# Designing a minibinder against an archaeal mannose-6-phosphate isomerase type II C-terminal domain-containing protein

The surface covered by the binder is a largely hydrophobic face of β-strands, edged by loops and charged side chains. It belongs to an archaeal mannose-6-phosphate isomerase type II C-terminal domain-containing protein, of which the chain studied may be one domain. All structures and effects on binding described here are computed, not measured.

Target sequence: MKIIDKPWGREISLFNNGHVRAKIIEINPGQKLSLQYHNKKIEFLAWIDGSGEIILGNKKRAYNKDTDNKGVMIFPKTRHRFMSTKTEKVRYLELSVGSDLDIIRIEDNYGRINE

Starting binder sequence: EEEEELAELEEGGGGLSRAQKRKSIKIKINLLSKVIRSLRKELKDSDDDDEKEEIEDLIDQFEVFKKRLKRMYKALQ

Predicted structure:
Amino acid sequence: MKIIDKPWGREISLFNNGHVRAKIIEINPGQKLSLQYHNKKIEFLAWIDGSGEIILGNKKRAYNKDTDNKGVMIFPKTRHRFMSTKTEKVRYLELSVGSDLDIIRIEDNYGRINE
Amino acid sequence: EEEEELAELEEGGGGLSRAQKRKSIKIKINLLSKVIRSLRKELKDSDDDDEKEEIEDLIDQFEVFKKRLKRMYKALQ
Repeated sequence: MKIIDKPWGREISLFNNGHVRAKIIEINPGQKLSLQYHNKKIEFLAWIDGSGEIILGNKKRAYNKDTDNKGVMIFPKTRHRFMSTKTEKVRYLELSVGSDLDIIRIEDNYGRINE
Repeated sequence: EEEEELAELEEGGGGLSRAQKRKSIKIKINLLSKVIRSLRKELKDSDDDDEKEEIEDLIDQFEVFKKRLKRMYKALQ
């Protein structure tokens, strides 16, 4: 397992061969990741534990111990954002196919928009 | 439930065919199987009860996620 620190928490890489990736996204309390989409990359996202929300397209979905936490596909061109709640961190499993460079950031609280 | 599953999958990825969606899902099923196998090896080698419990919980959850992916794959048949 390889740990990559981020301004909002950390990523735990479970597998990465440049084409396919499995990672755990751990988000510290009160954080919002970038609002973004991909041109070609296809992702599967599933809640592990904690308390968070996801923007997916025009919808916001809550993920916690009391919600229906079915994993979802995130297809190309679909705007999405991963968030924790104010008081708890959250962990998600992300499985993705495609390039790591395939990111279009619309909003980024950490100064990475248009990169 | 199966009708909701298929509708959700077909609604997303408007430029992708069923075959392209199925291929991506199959790759993810195989990837998750590799990850689960690796976690089982870590569980076997661990001497820490707290670490073992964490790994067991991850394996159980990831098996559920794999079943979810398999249902998605079937729904796009």

The 77-residue binder has three helices and lies against the target mainly through the second and third. Each mutant is compared with the parent sequence, the best design up to that point. Changed residues always belong to the binder, and their contact partners to the target.

## 1. E42→Q/R68→Y

E42 in helix 2 grazes target M1, while R68 in helix 3 rests against F44 and K70 and hydrogen-bonds to the G71 backbone. With both changes, the modelled complex seems more loosely bound. The binder sits differently, with Y68 on F44 and M73 and Q42 making no lasting contact. Losing the backbone bond may contribute.

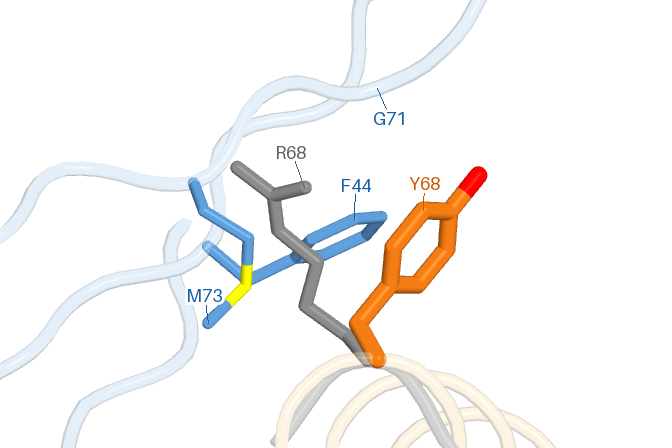
R68→Y near target F44, G71 and M73, with the old binder overlaid on the new pose; close-ups show old side chains gray, new ones orange and target residues blue. In every panel, a dashed line is a polar contact in that particular model; the text goes by what most predictions agree on, which may be fewer bonds.

## 2. L31→I/V35→N

In helix 2, L31 nestles among target F15, V20, A22 and L95, and V35 meets L14. In silico, the pair looks like a large downgrade. The binder takes another pose, with I31 on P76 and N35 brushing I42 and V97. Branching near the backbone and a polar amide may fit the original hydrophobic patch poorly.

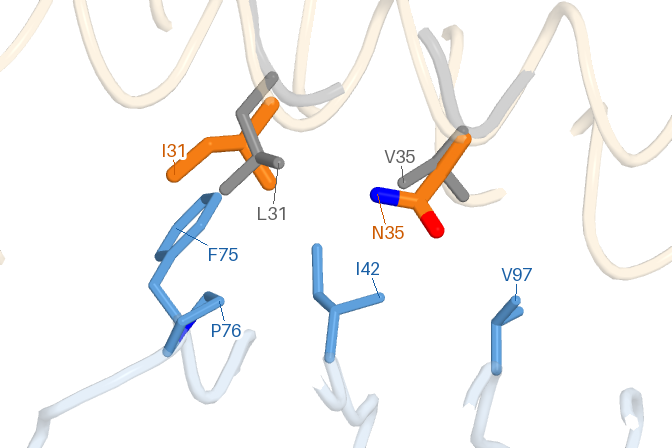
L31→I/V35→N with target I42, F75, P76 and V97, the old binder overlaid on the new pose.

## 3. L58→V/F62→M

Helix 3 residues L58 and F62 share target I24 and I48, and F62 also reaches L14 and L93. These changes are predicted to disfavor binding strongly. No reliable placement emerges. A shorter side chain beside a missing ring plausibly leaves this patch underfilled.

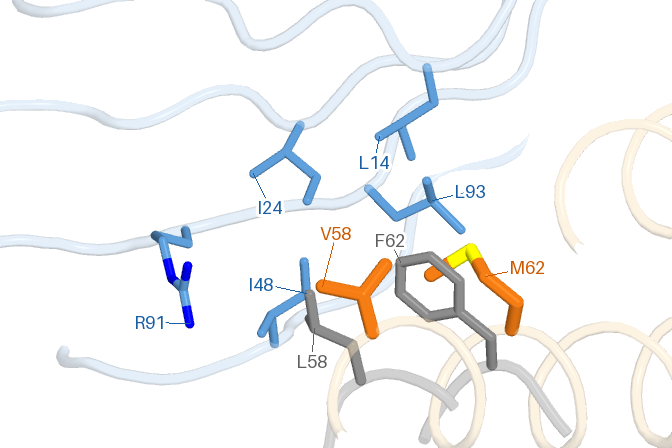
L58→V/F62→M with target L14, I24, I48, R91 and L93.

## 4. L16→I/L69→Q

Loop residue L16 leans on target F75 and P76, and L69 in helix 3 on F44. This mutant is expected to bind much worse. Its position on the target is uncertain. Glutamine may be a poor partner for the F44 ring, although this mutant alone cannot separate the two changes.

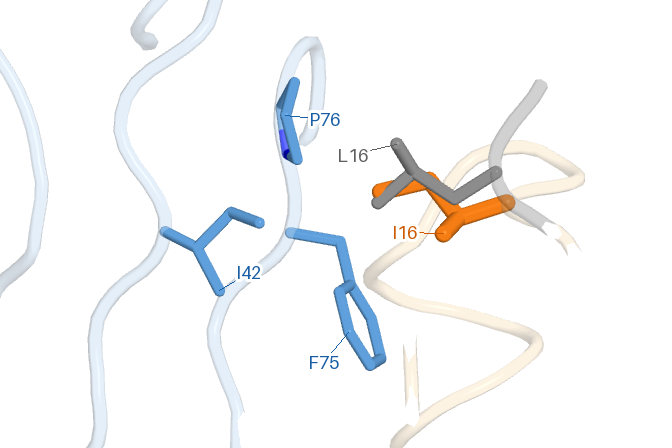
L16→I with target I42, F75 and P76, the mutant overlaid on the parent's pose.

## 5. L16→I/L58→Q

The change at L16, beside target F75 and P76, is now paired with one at L58, which covers I24 and I48. The computed result is no net effect. I16 contacts I42 and P76, while Q58 only skims I24 and R91. Binder E54 loses its salt bridge to R91, and binder Q61 gains a hydrogen bond to the W47 backbone. Tolerance of I16 here points toward L69→Q as the problem in mutant 4.

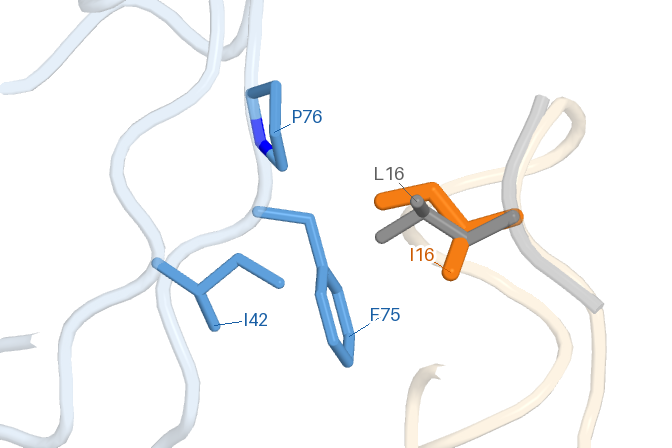
L16→I with target I42, F75 and P76.

## 6. L58→I/L69→I

Both helix 3 leucines, L58 over target I24 and I48 and L69 against F44, become isoleucine. The predicted complex seems far more loosely bound, and it has no dependable pose. Hydrophobicity is conserved, so shape or isoleucine's lower helix propensity may be responsible.

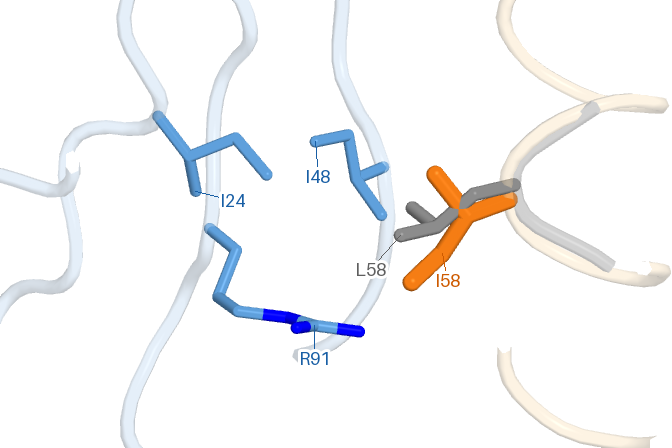
L58→I with target I24, I48 and R91, the mutant overlaid on the parent's pose.

## 7. L16→F/F62→L

A ring is added at L16, next to target F75 and P76, and removed at F62, amid L14, I24, I48 and L93. Computationally, this looks like a severe downgrade. The binder cannot be placed with confidence, as in mutant 3, which suggests that position 62 needs its ring.

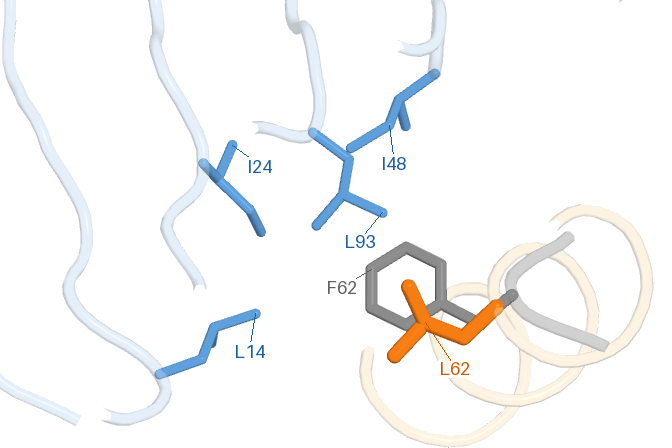
F62→L with target L14, I24, I48 and L93.

## 8. E1→N/G13→A

Terminal E1 forms a salt bridge with target K70, and loop residue G13 lightly touches F75. The changes are predicted to favor binding, and the mutant becomes the parent sequence. Neither new residue holds a consistent contact, so the contacts do not explain the gain. Alanine might restrain the glycine-rich loop.

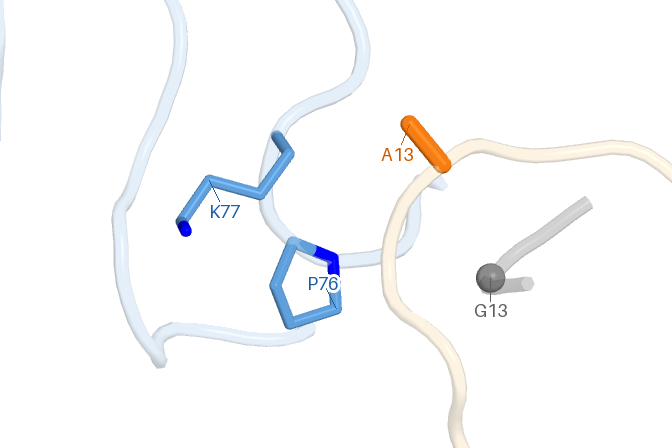
G13→A near target P76 and K77, the old binder overlaid on the new pose.

## 9. E54→Q/F62→L

In helix 3, E54 pairs with target R91, and F62 lies among L14, I24, I48 and L93. The mutant is expected to bind far worse, and its pose is unresolved. Since mutant 5 tolerates losing the R91 salt bridge, the missing ring is the likelier cause.

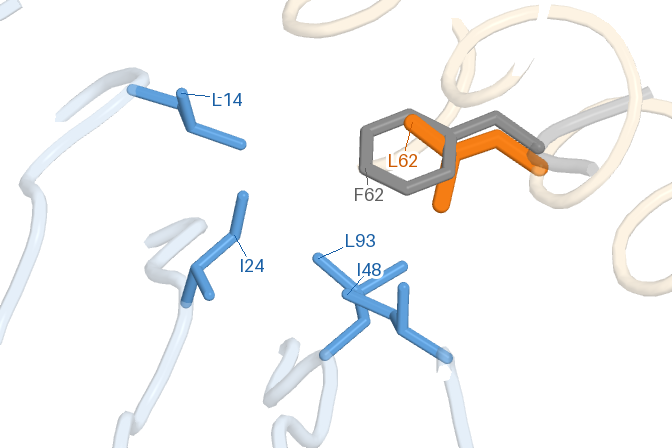
F62→L with target L14, I24, I48 and L93, the mutant overlaid on the parent's pose.

## 10. E11→K/A13→W

Loop residue E11 makes a salt bridge with target K59, while A13 has no regular partner. A large impairment of binding is predicted, with no trustworthy pose. Lysine could repel K59, or tryptophan could crowd the loop.

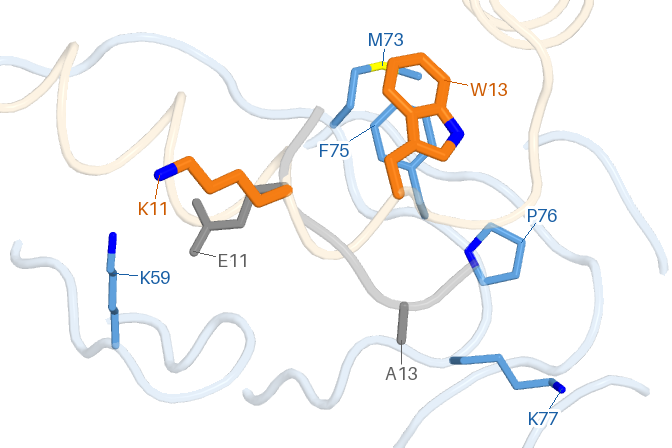
E11→K/A13→W with target K59, M73, F75, P76 and K77, the mutant overlaid on the parent's pose.

## 11. A13→V/R68→K

A13 lacks a stable contact, whereas R68 touches target F44 and K70 and bonds to the G71 backbone. The modelled complex seems about as tightly bound as before. V13 grazes P76, K77 and T78, and K68 leaves F44 but keeps K70 and the backbone bond. Lysine's long, flexible hydrogen-bond donor apparently stands in for arginine.

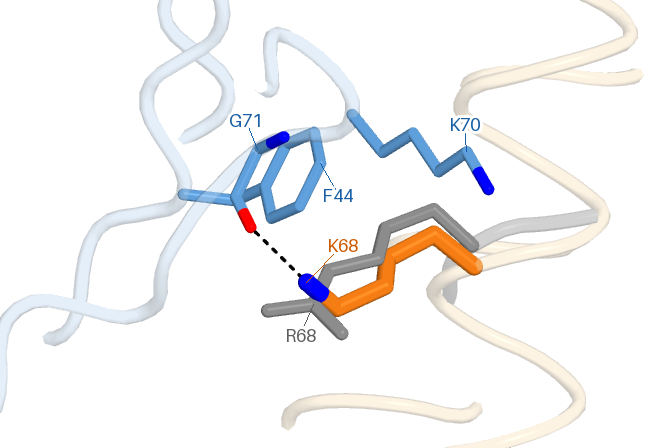
R68→K with target F44, K70 and G71.

## 12. Q61→F/R68→F

Both helix 3 residues hydrogen-bond to the target backbone, Q61 at I48 and R68 at G71. In silico, the pair looks like a downgrade. In an altered pose, F61 lies on L93 and L95, and F68 on F44 and M73. The new hydrophobic contacts seem not to repay the lost bonds, which may set the helix's position.

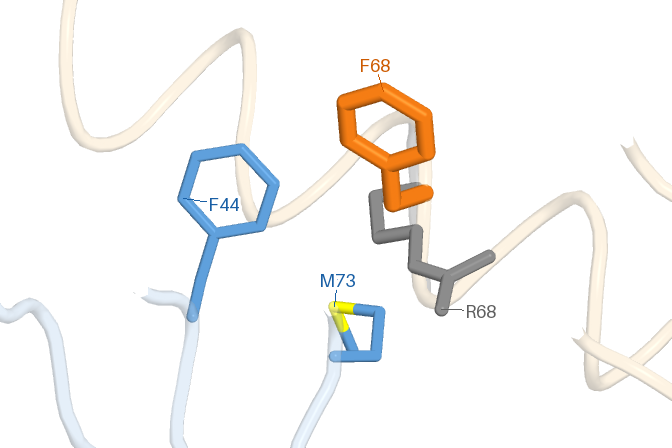
R68→F with target F44 and M73, the old binder overlaid on the new pose.

## 13. S24→W/I27→V

In helix 2, S24 sits against target I42, and I27 against V97. The changes strongly disfavor binding in the prediction. W24 spreads over I42, F44, M73 and F75, while V27 hardly reaches V97. The binder shifts, gaining polar contacts elsewhere, but its L16 leaves I42 and P76 and its K21 leaves F75. The bulky indole probably pushes this end out of place.

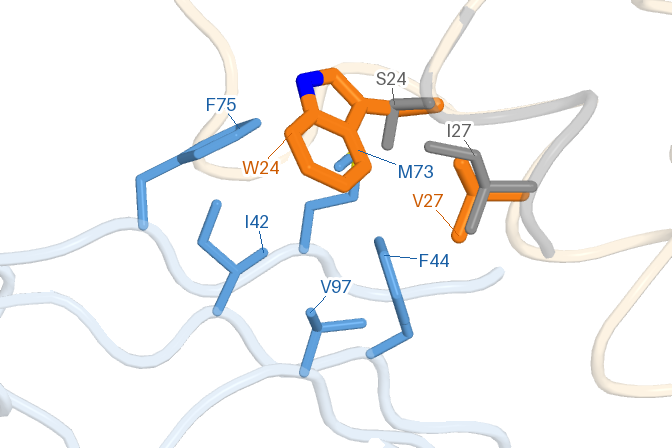
S24→W/I27→V with target I42, F44, M73, F75 and V97, the old binder overlaid on the new pose.

## 14. L16→F/I27→Q

In the parent sequence, L16 contacts target I42, F75 and P76, and I27 contacts V97. This mutant is expected to bind worse. F16 retains I42 and P76 but loses F75, which binder A13 now touches. Q27 still meets V97, though an amide may suit valine less well.

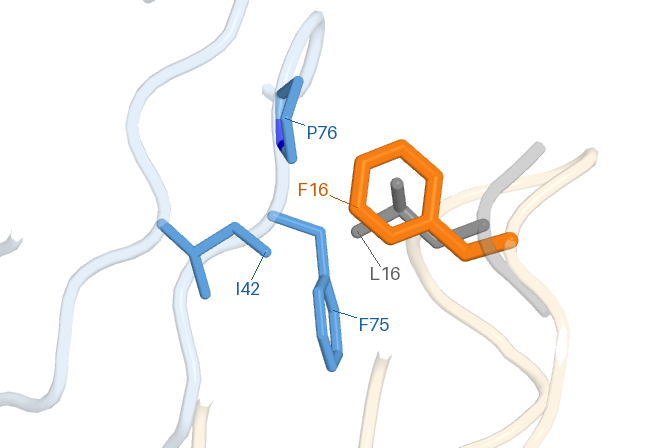
L16→F with target I42, F75 and P76.

## 15. L31→D/M72→T

L31 occupies the patch of target F15, V20, A22 and L95, and M72 in helix 3 covers F44 and M73. No net effect on binding is predicted. The pose differs, however: D31 hydrogen-bonds to H19 and touches V97, while T72 meets F75. The result therefore does not show that aspartate suits the original patch.

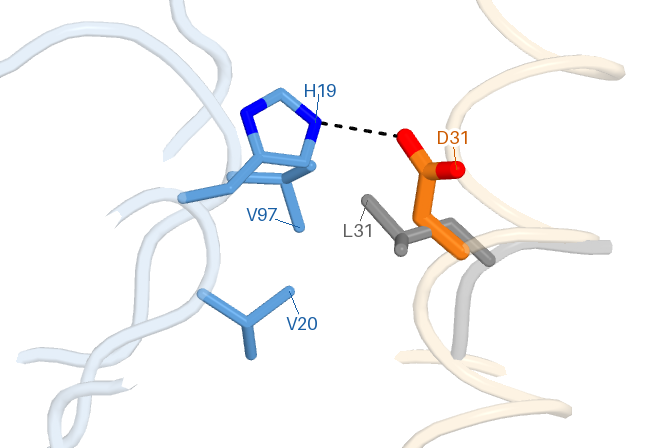
L31→D with target H19, V20 and V97, the old binder overlaid on the new pose.

## 16. E42→T/R68→F

E42 just reaches target M1, and R68 lies by F44 and K70, bonded to the G71 backbone. With these changes, the computed complex seems much more loosely bound. T42 has no persistent partner, and F68 settles on F44 and M73 in another pose. As in mutants 1 and 12, a ring at 68 accompanies repositioning, perhaps because the backbone anchor is gone.

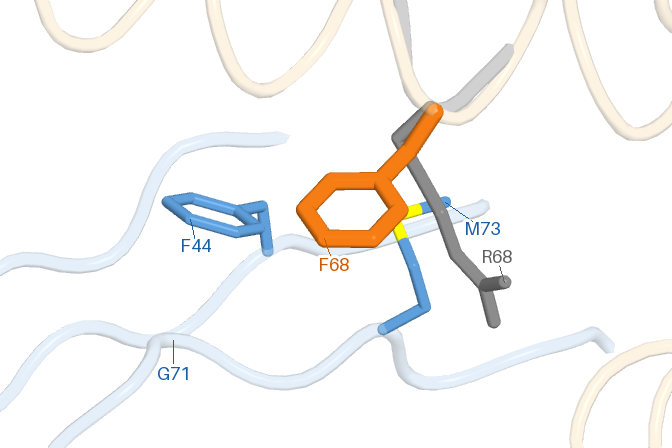
R68→F with target F44, G71 and M73, the old binder overlaid on the new pose.

## 17. A13→I/L69→A

A13 has no fixed partner, and L69 rests on target F44. In silico, this looks like a major downgrade, with no credible pose. Mutants 4 and 6 also replace L69 and fare similarly, suggesting that leucine's fit matters, although I13 may contribute.

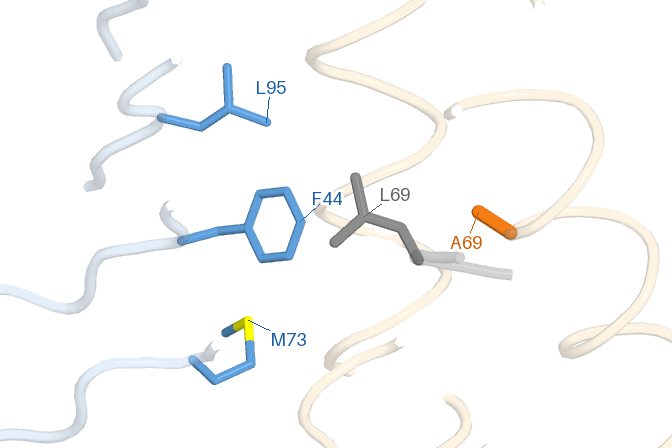
L69→A with target F44, M73 and L95.

## 18. E5→I/K28→M

E5 in helix 1 has no steady partner. K28 in helix 2 hydrogen-bonds to the target's I42 backbone and lies among E43, F44, M73, L95 and V97. The changes are predicted to favor binding, and both are kept. I5 stays clear of the target, while M28 fits among I42, E43, F44, M73, L95 and S96. Binder M72 gains target V72, and both it and binder R68 leave F44. Methionine probably fills this mostly nonpolar site without burying a charge, though its effect is not isolated.

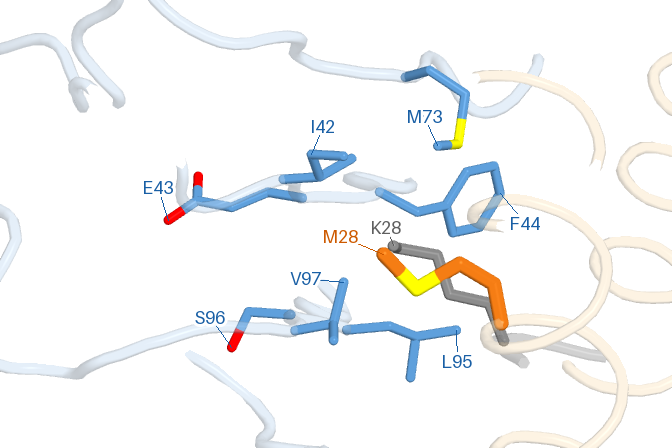
K28→M with target I42, E43, F44, M73, L95, S96 and V97.

## The final design and what the target favors

The best design is mutant 18, which carries E1→N/E5→I/G13→A/K28→M. It is predicted to bind better than the starting design, with a confidently modelled interface.

Final binder sequence: NEEEILAELEEGAGGLSRAQKRKSIKIMINLLSKVIRSLRKELKDSDDDDEKEEIEDLIDQFEVFKKRLKRMYKALQ

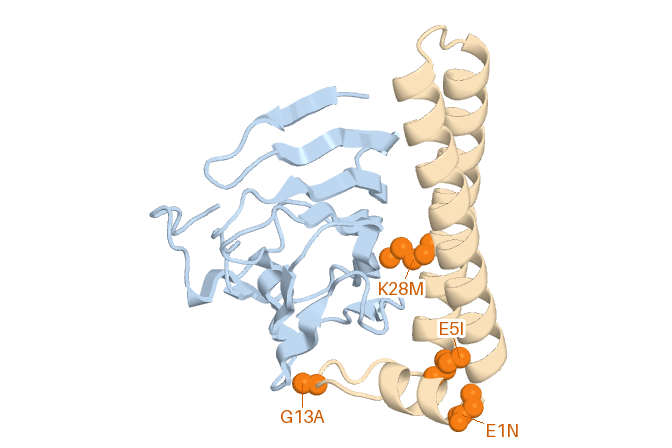
The final complex, with the target pale blue, the binder pale orange and side chains that differ from the start as orange spheres.

Because changes come in pairs, preferences at single positions remain inferences. The predictions favor a hydrophobic center on the binder: phenylalanine at 62 over target L14, I24, I48 and L93, leucine at 69 against F44, and methionine at 28 between F44, M73 and L95. Binder L31, V35 and F65 extend this surface in the favored pose. At the edges, the predictions favor arginine or lysine at 68 for the target's G71 backbone, glutamine at 61 for the I48 backbone and, tentatively, glutamate at 11 near K59 and R61. Position 16 accepts leucine or isoleucine, and 58 tolerates glutamine in one pairing.

The changes to avoid, on these predictions, are replacing F62 or L69, even conservatively, and placing rings at 16, 24 or 68. Large side chains at 13 and valine or isoleucine at 58 are also suspect, though their partner changes may bear the blame.